# Mutating a minibinder against a Paenibacillus protein

The surface this binder covers is a patchwork of helices and loops, where hydrophobic side chains lie among charged ones and exposed backbone. It belongs to a nitrile hydratase alpha/thiocyanate hydrolase gamma domain-containing protein from Paenibacillus. All structures and outcomes here are computed, and none is measured.

Target sequence: MLTATEMDLKDQIIEKAWNDADFKRRLLADPRAAIQEAFHLEVPAGIQLTTLEETQSHFYLIIPPNPADNINVSSSIDEVW

Starting binder, 82 residues: SRRSEFRFWYRFYAYNILRILREDGDGAAERVRRIFREAIRNGEFDEEDFDELEEIIEESGNEEALFLLRNFRKFWERVAAQ

Computed backbone of the complex, before any changes:
């Protein structure tokens, strides 16, 4: 069966973008739609996903939420789940 | 940044597993939802959480949800091992 060494979803999406230029373009433009069309999986409602392409000379420093702010999922997690 | 990415993938997996389970209508989704909410609220999953999730979903017979849960477990194991 094909599942014995299957990559996780993050790695699958990235590898597809490496190997399929049309998918990569769609993923960079609208990742919610691209992931849904290619994998039949949904980005949860209320979450915004942005994809960024790094290059050999362009990197991103991600500043996560400050844990000292004690932010929790407000509301609700009736994010449909 | 790793923490933010981690929270997205947990939500992504949980959302899709629940969506798929709800198509069955057999109550497995509500049991699974409670485990997901508790683990995400605590900020951490453990082996017992995944063992229980697999048992519930195996009993439901939903192969698609089980496949996705096992994929989620592999992601979690890789991250926990650092």
């Amino acid at each position: 069966m094909l599942t014995a060494t299957e990559m996780d979803l993050k790695d699958q999406i990235i590898e597809k973008a490496w190997n399929d230029a049309d998918f990569k373009r769609r993923l960079l433009a609208d990742p919610r739609a691209a992931i849904q069309e290619a994998f039949h999986l949904e980005v949860p409602a209320g979450i915004q996903l942005t994809t960024l392409e790094e290059t050999q000379s362009h990197f991103y420093l991600i500043i996560p939420p400050n844990p000292a702010d004690n932010i929790n999922v407000s509301s609700s997690i009736d994010e449909v789940w | 940044s790793r923490r933010s990415e981690f929270r997205f993938w947990y939500r992504f997996y949980a959302y899709n597993i629940l969506r798929i389970l709800r198509e069955d209508g057999d109550g497995a989704a509500e049991r699974v939802r409670r485990i997901f909410r508790e683990a995400i609220r605590n900020g951490e999953f453990d082996e017992e959480d995944f063992d229980e999730l697999e048992e519930i979903i195996e009993e439901s017979g939903n192969e698609e949800a089980l496949f996705l849960l096992r994929n989620f477990r592999k992601f979690w194991e890789r991250v926990a091992a650092q």

Each design is built on and compared with the reference, the best design so far, initially the starting binder. Residues belong to the binder unless marked as the target's.

## W9Q + R22L

In helix 1, W9 packs against target L9, K10 and I13, and R22 hydrogen-bonds to the target V80 backbone. What do glutamine and leucine do here?

Predicted affinity is far lower. Q9 only grazes the target, L22 has no lasting contact, and the binder shifts, costing N71 its backbone bonds. Glutamine probably cannot replace the broad indole ring.

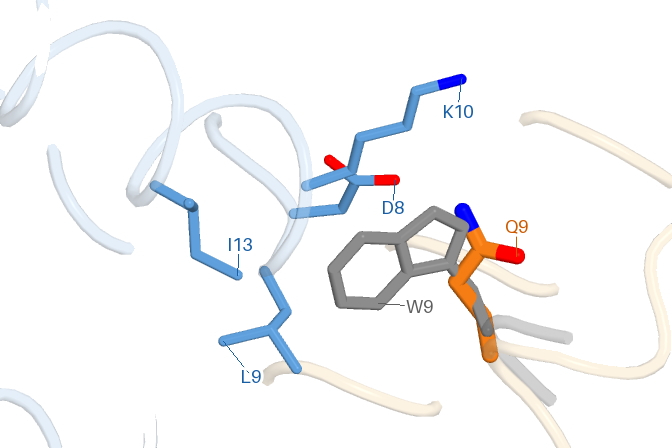
W9Q near target D8, L9, K10 and I13, with the old side chain gray, the new orange and target residues blue. Throughout, dashed lines are the polar contacts of just the one model drawn; the text counts only contacts that most of the models share.

## F8I + N16M + R22Y

F8 rests on target I47 and L49, while N16 and R22 bond to the backbone of target E42 and V80, respectively. How does replacing all three fare?

The design is predicted to bind much more weakly, with no reliable placement. Methionine cannot reproduce the amide's hydrogen bonding, though any of the mutations could be responsible.

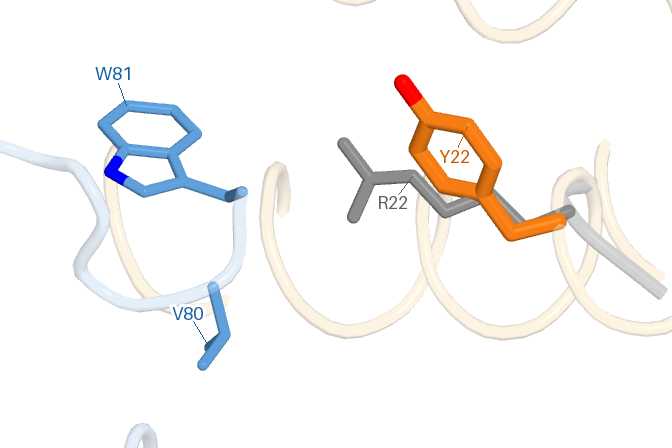
R22Y, overlaid on the reference pose, near target V80 and W81.

## Y15F + F67L

Y15 lies against target E42, P44 and V80, whereas F67 in helix 4 has no steady partner. What follows from trimming both?

Predicted affinity is about the same, and the reference stays. F15 keeps those contacts and L67 reaches target A4, while R22 loses its bond. The tyrosine hydroxyl appears dispensable.

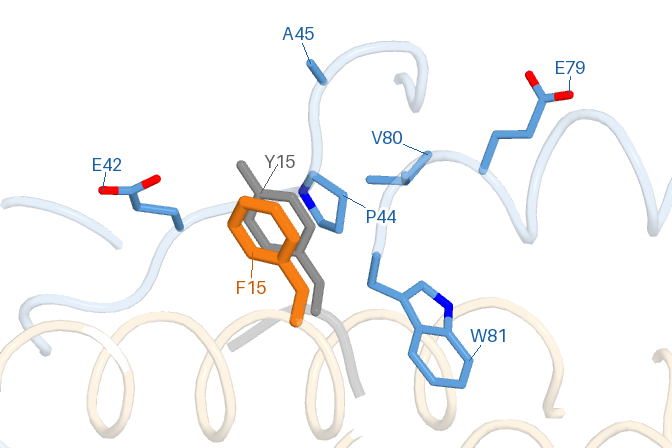
Y15F beside target E42, P44 and V80.

## F12W + R19Q + R37W

F12 nestles among target L9, I35, L41, E42 and V43. R19 binds target E42 and the H40 backbone, and R37 in helix 2 brushes target W81. What happens with two tryptophans and a glutamine?

This is expected to hurt badly, and the binder finds no dependable position. Tryptophan may crowd F12's site, and glutamine cannot form R19's salt bridge.

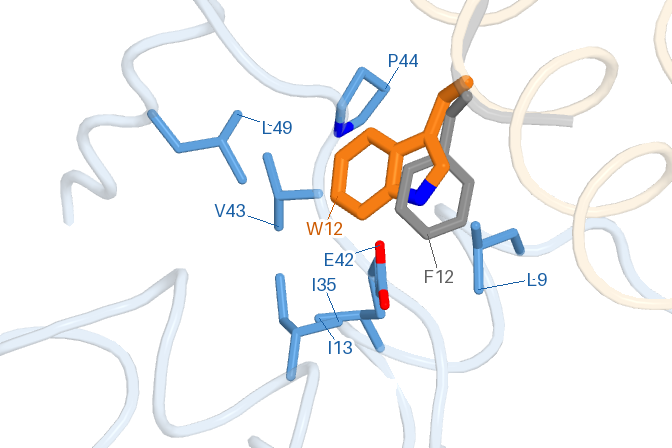
F12W among target L9, I35, V43 and P44.

## F12V + Y13H + R22F

F12 occupies its hydrophobic site, Y13 packs and hydrogen-bonds at target L9, and R22 reaches target V80. How do valine, histidine and phenylalanine compare?

The trio is predicted to diminish binding sharply, leaving the pose uncertain. Valine may underfill the site and histidine fall short of the L9 backbone of the target, but their effects cannot be separated.

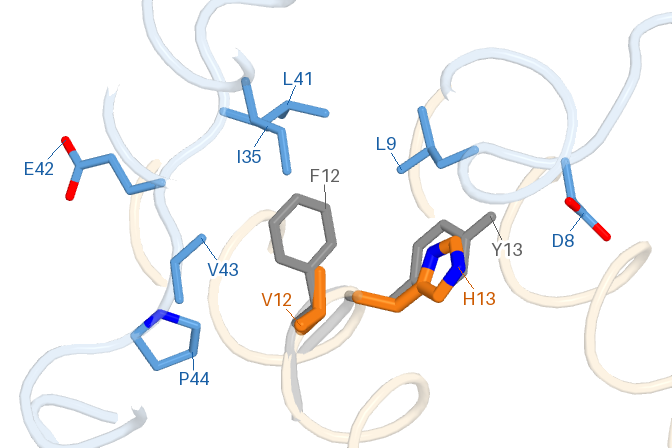
F12V + Y13H, overlaid on the reference pose, near target L9, I35, L41 and V43.

## L68M + N71R

In helix 4, L68 touches target L9, and N71 lies against target D8 while bonding to the M7 and L9 backbone. What do longer side chains do?

Predicted affinity is lower. M68 adds target L41, and R71 bonds to target Q12 and M7, but the target L9 backbone bond disappears. Compact asparagine may fit this backbone better.

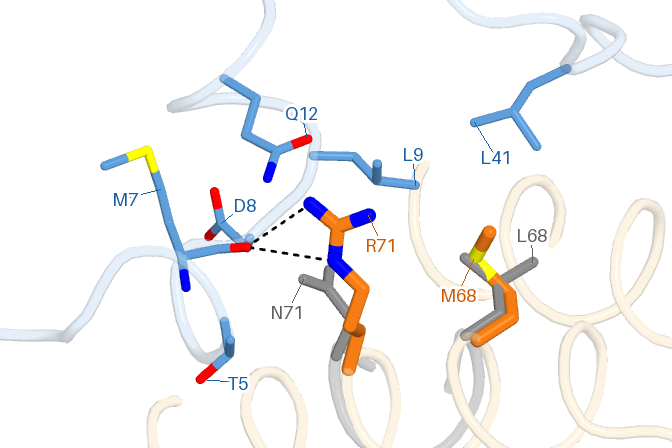
L68M + N71R near target M7, L9, Q12 and L41.

## Y15L + R33N

Y15 covers target E42, P44 and V80, and R33 packs against target W81 and bonds to its backbone. What comes of shortening both?

The design is predicted to bind far more weakly and has no convincing pose. Leucine lacks the flat ring, and asparagine lacks arginine's reach, so either could loosen the hold around target V80 and W81.

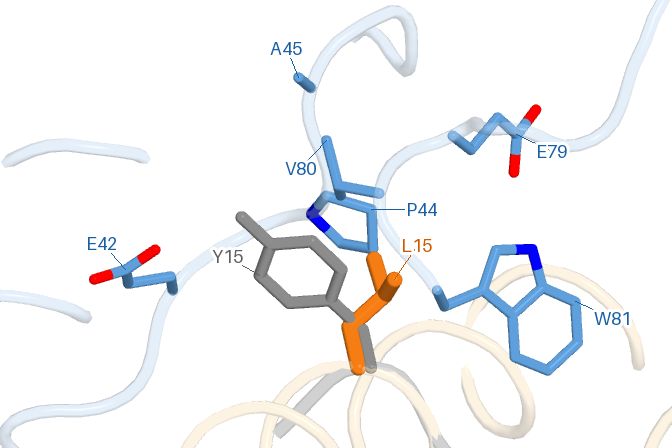
Y15L, overlaid on the reference pose, near target E42, P44 and V80.

## R22Q + R37A + F67L

R22 bonds to target V80, R37 skims target W81, and F67 has no regular contact. How do smaller residues fare?

Predicted binding is essentially unchanged, so the reference stands. Q22 lets go, A37 grazes target I77, and L67 meets target L2 and A4. R22's bond seems expendable, although new packing could mask its loss.

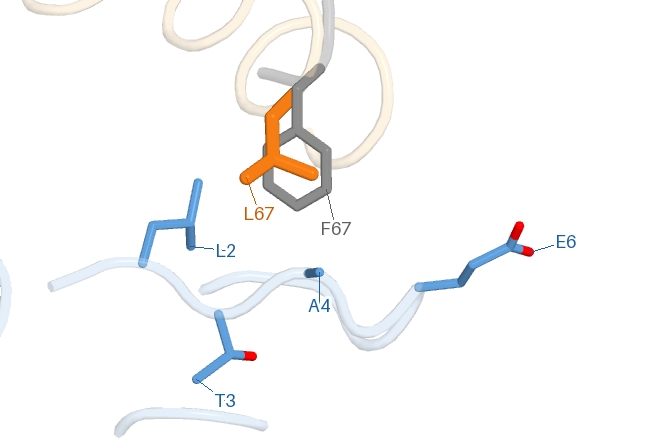
F67L near target L2 and A4.

## E5K + R22M + L68E

E5 forms a salt bridge with target K10, R22 bonds to target V80, and L68 touches target L9. What does redistributing charge do?

It is expected to hurt greatly, and no trustworthy pose emerges. Plausibly, K5 repels target K10 and E68 puts charge against a hydrophobic neighbor.

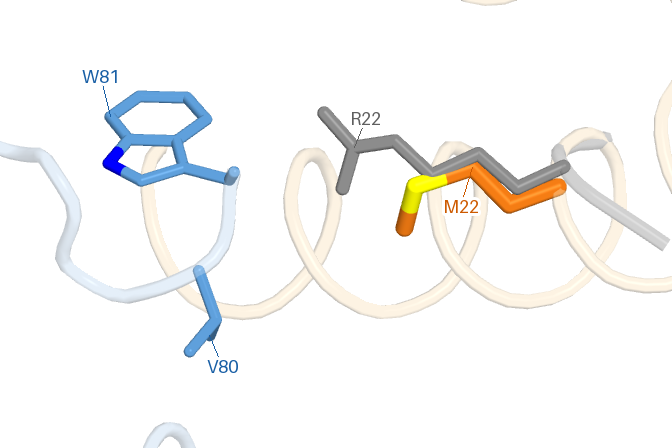
R22M, overlaid on the reference pose, near target V80 and W81.

## S4R + K74R + R78K

S4 barely reaches target P64, K74 grazes target A4, T5 and E6, and R78 forms salt bridges with target D8 and D11. What is the effect of this set of basic residues?

It is predicted to boost binding, and this design becomes the reference. R4 packs against target I62, R74 bonds to the target T5 and E6 backbone, and K78 retains the salt bridges. Arginine's reach and hydrogen-bond donors may explain the gain, though no mutation is isolated.

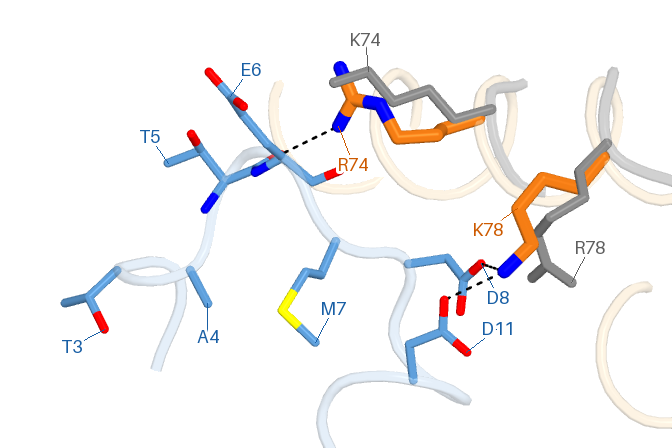
K74R + R78K near target T5, E6, D8 and D11.

## Y10W + Y15F

Y10 has no steady contact, and Y15 now rests on target E42 and P44. How does changing both rings turn out?

Predicted affinity is lower. W10 reaches target W81 and F15 adds target V80, but R74 loses its bond to target T5. Since Y15F was tolerated earlier, W10 is the likelier cause, though the contacts do not settle why.

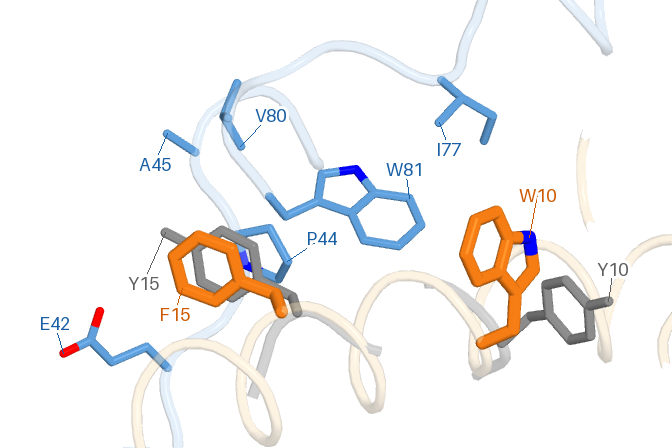
Y10W + Y15F near target E42, P44, V80 and W81.

## R19T + F75L

R19 pairs with target E42 and bonds to the H40 backbone, while F75 lies on target D8. What happens with threonine and leucine?

The design is predicted to bind much more weakly. L75 still touches target D8, but T19 holds nothing. Losing arginine's charge and length is the likeliest reason.

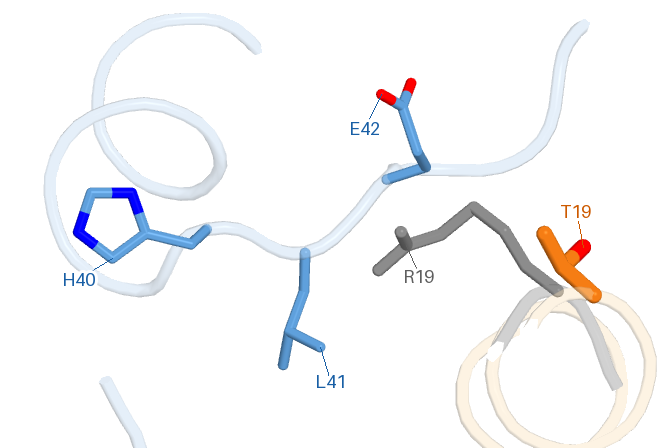
R19T near target H40, L41 and E42.

## F36W + K78D

F36 packs against target W81, and K78 bridges to target D8 and D11. How do a larger ring and a reversed charge fare?

The pair is expected to hurt. W36 keeps its partner, but D78 loses the salt bridges and F75 leaves target D8. The acidic patch probably disfavors another carboxylate.

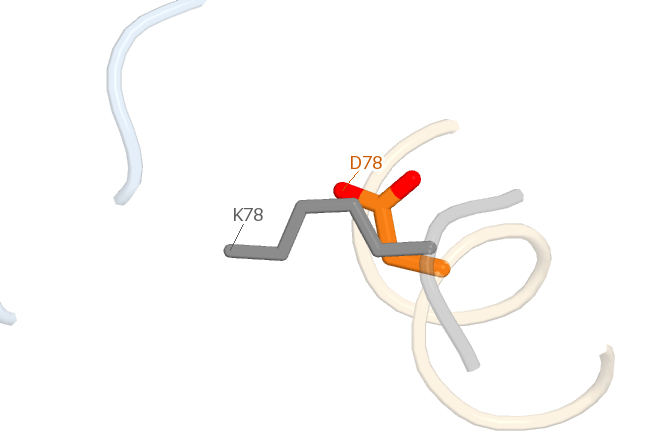
K78D, with the old binder overlaid on the new pose and no target residue close enough to draw.

## R7E + F8V + F75W

R7 has no lasting contact, F8 covers target I47 and L49, and F75 touches target D8. What do these replacements bring?

Predicted affinity is much lower. V8 barely reaches target I47, E7 brushes target V73, and W75 stays on target D8, while R74 loses its bond to target E6. Valine is probably too small to cover the hydrophobic pair.

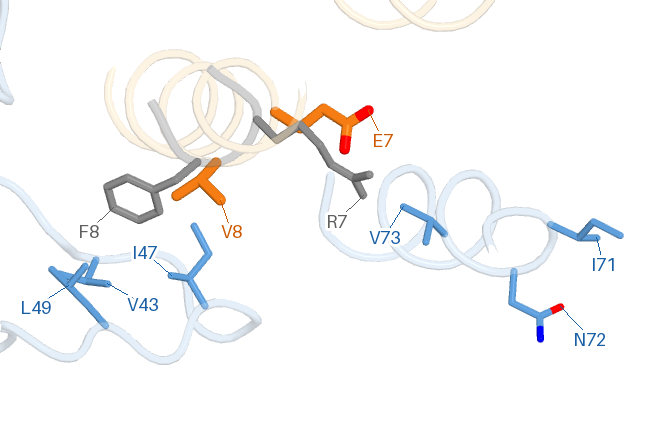
R7E + F8V near target I47, L49 and V73.

## F12G + R33Y + R37E

F12 sits in its cluster, R33 bonds to the target D78 and W81 backbone, and R37 lies against target D78. What follows from replacing them together?

This is predicted to diminish binding severely, with no credible pose. Glycine likely empties the site and weakens the helix, while E37 may repel target D78.

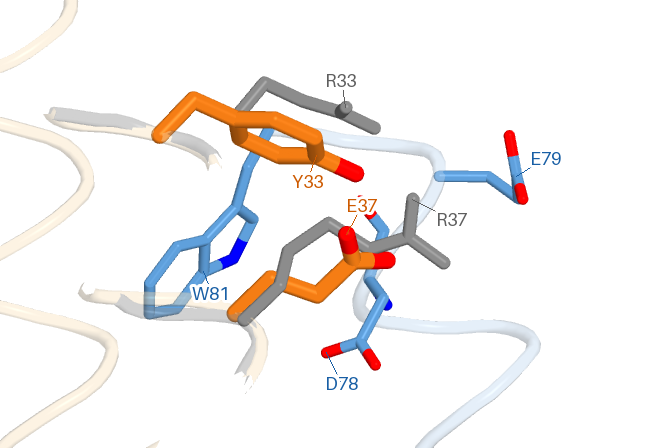
R33Y + R37E, overlaid on the reference pose, near target D78, E79 and W81.

## Y10F + F75Y

Y10 lacks a steady partner, and F75 rests on target D8. What does removing one hydroxyl and adding another do?

The design is predicted to bind more tightly and becomes the reference. F10 grazes target W81, Y75 stays on target D8, and R37 gains a bond to the target D78 backbone. These modest changes do not clearly explain the gain.

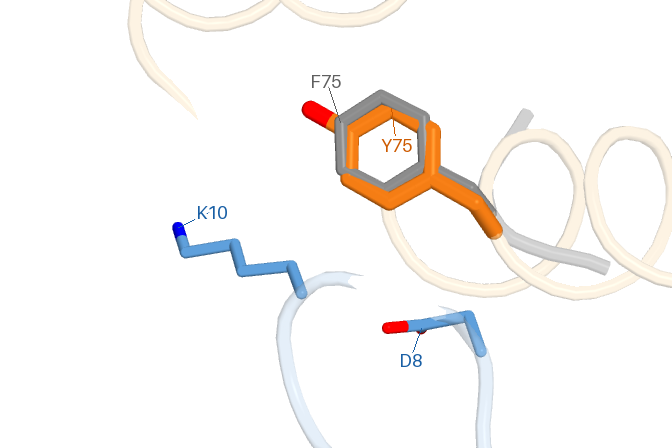
F75Y near target D8 and K10.

## L18I + N42K + D49F

L18 packs against target W81, whereas N42 in helix 2 and D49 in helix 3 have no steady contact. How does this combination compare?

Predicted affinity is far lower. None of the new residues holds the target, and F12 loses target I35. Isoleucine's branching may suit this spot poorly, or the other mutations may disturb the binder's fold.

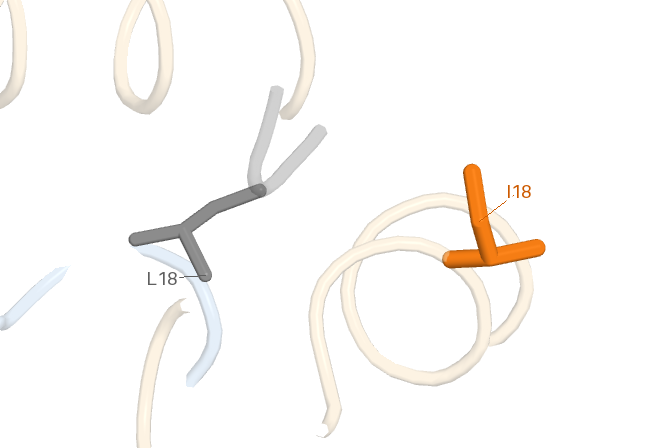
L18I, with the old binder overlaid on the new pose and no target residue close enough to draw.

## What this target wants

The best design carries S4R + Y10F + K74R + F75Y + R78K. It is predicted to bind far more tightly than the start, with a confidently modelled interface.

Final sequence: SRRREFRFWFRFYAYNILRILREDGDGAAERVRRIFREAIRNGEFDEEDFDELEEIIEESGNEEALFLLRNFRRYWEKVAAQ

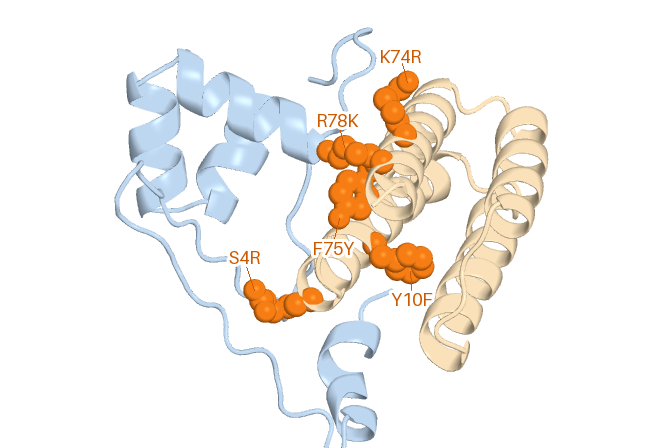
The final complex, with target pale blue, binder pale orange and mutated side chains as orange spheres.

Because mutations came in groups, individual preferences remain inferences. The predictions favor aromatic residues along helix 1: F8 over target I47 and L49, W9 against target K10 and I13, F12 in the hydrophobic cluster, and a ring at 15. They also favor keeping L18, R33 and F36 around target W81.

Exposed target backbone appears to suit the hydrogen bonding of Y13, N16, N71 and R74. The favored charges are complementary: E5 for target K10, R19 for target E42, and lysine or arginine at 78 for target D8 and D11. Positions 22 and 67 seem more forgiving.

The predictions argue against shrinking the aromatic anchors, resizing F12, shortening R19 or R33, and reversing the charges in salt bridges.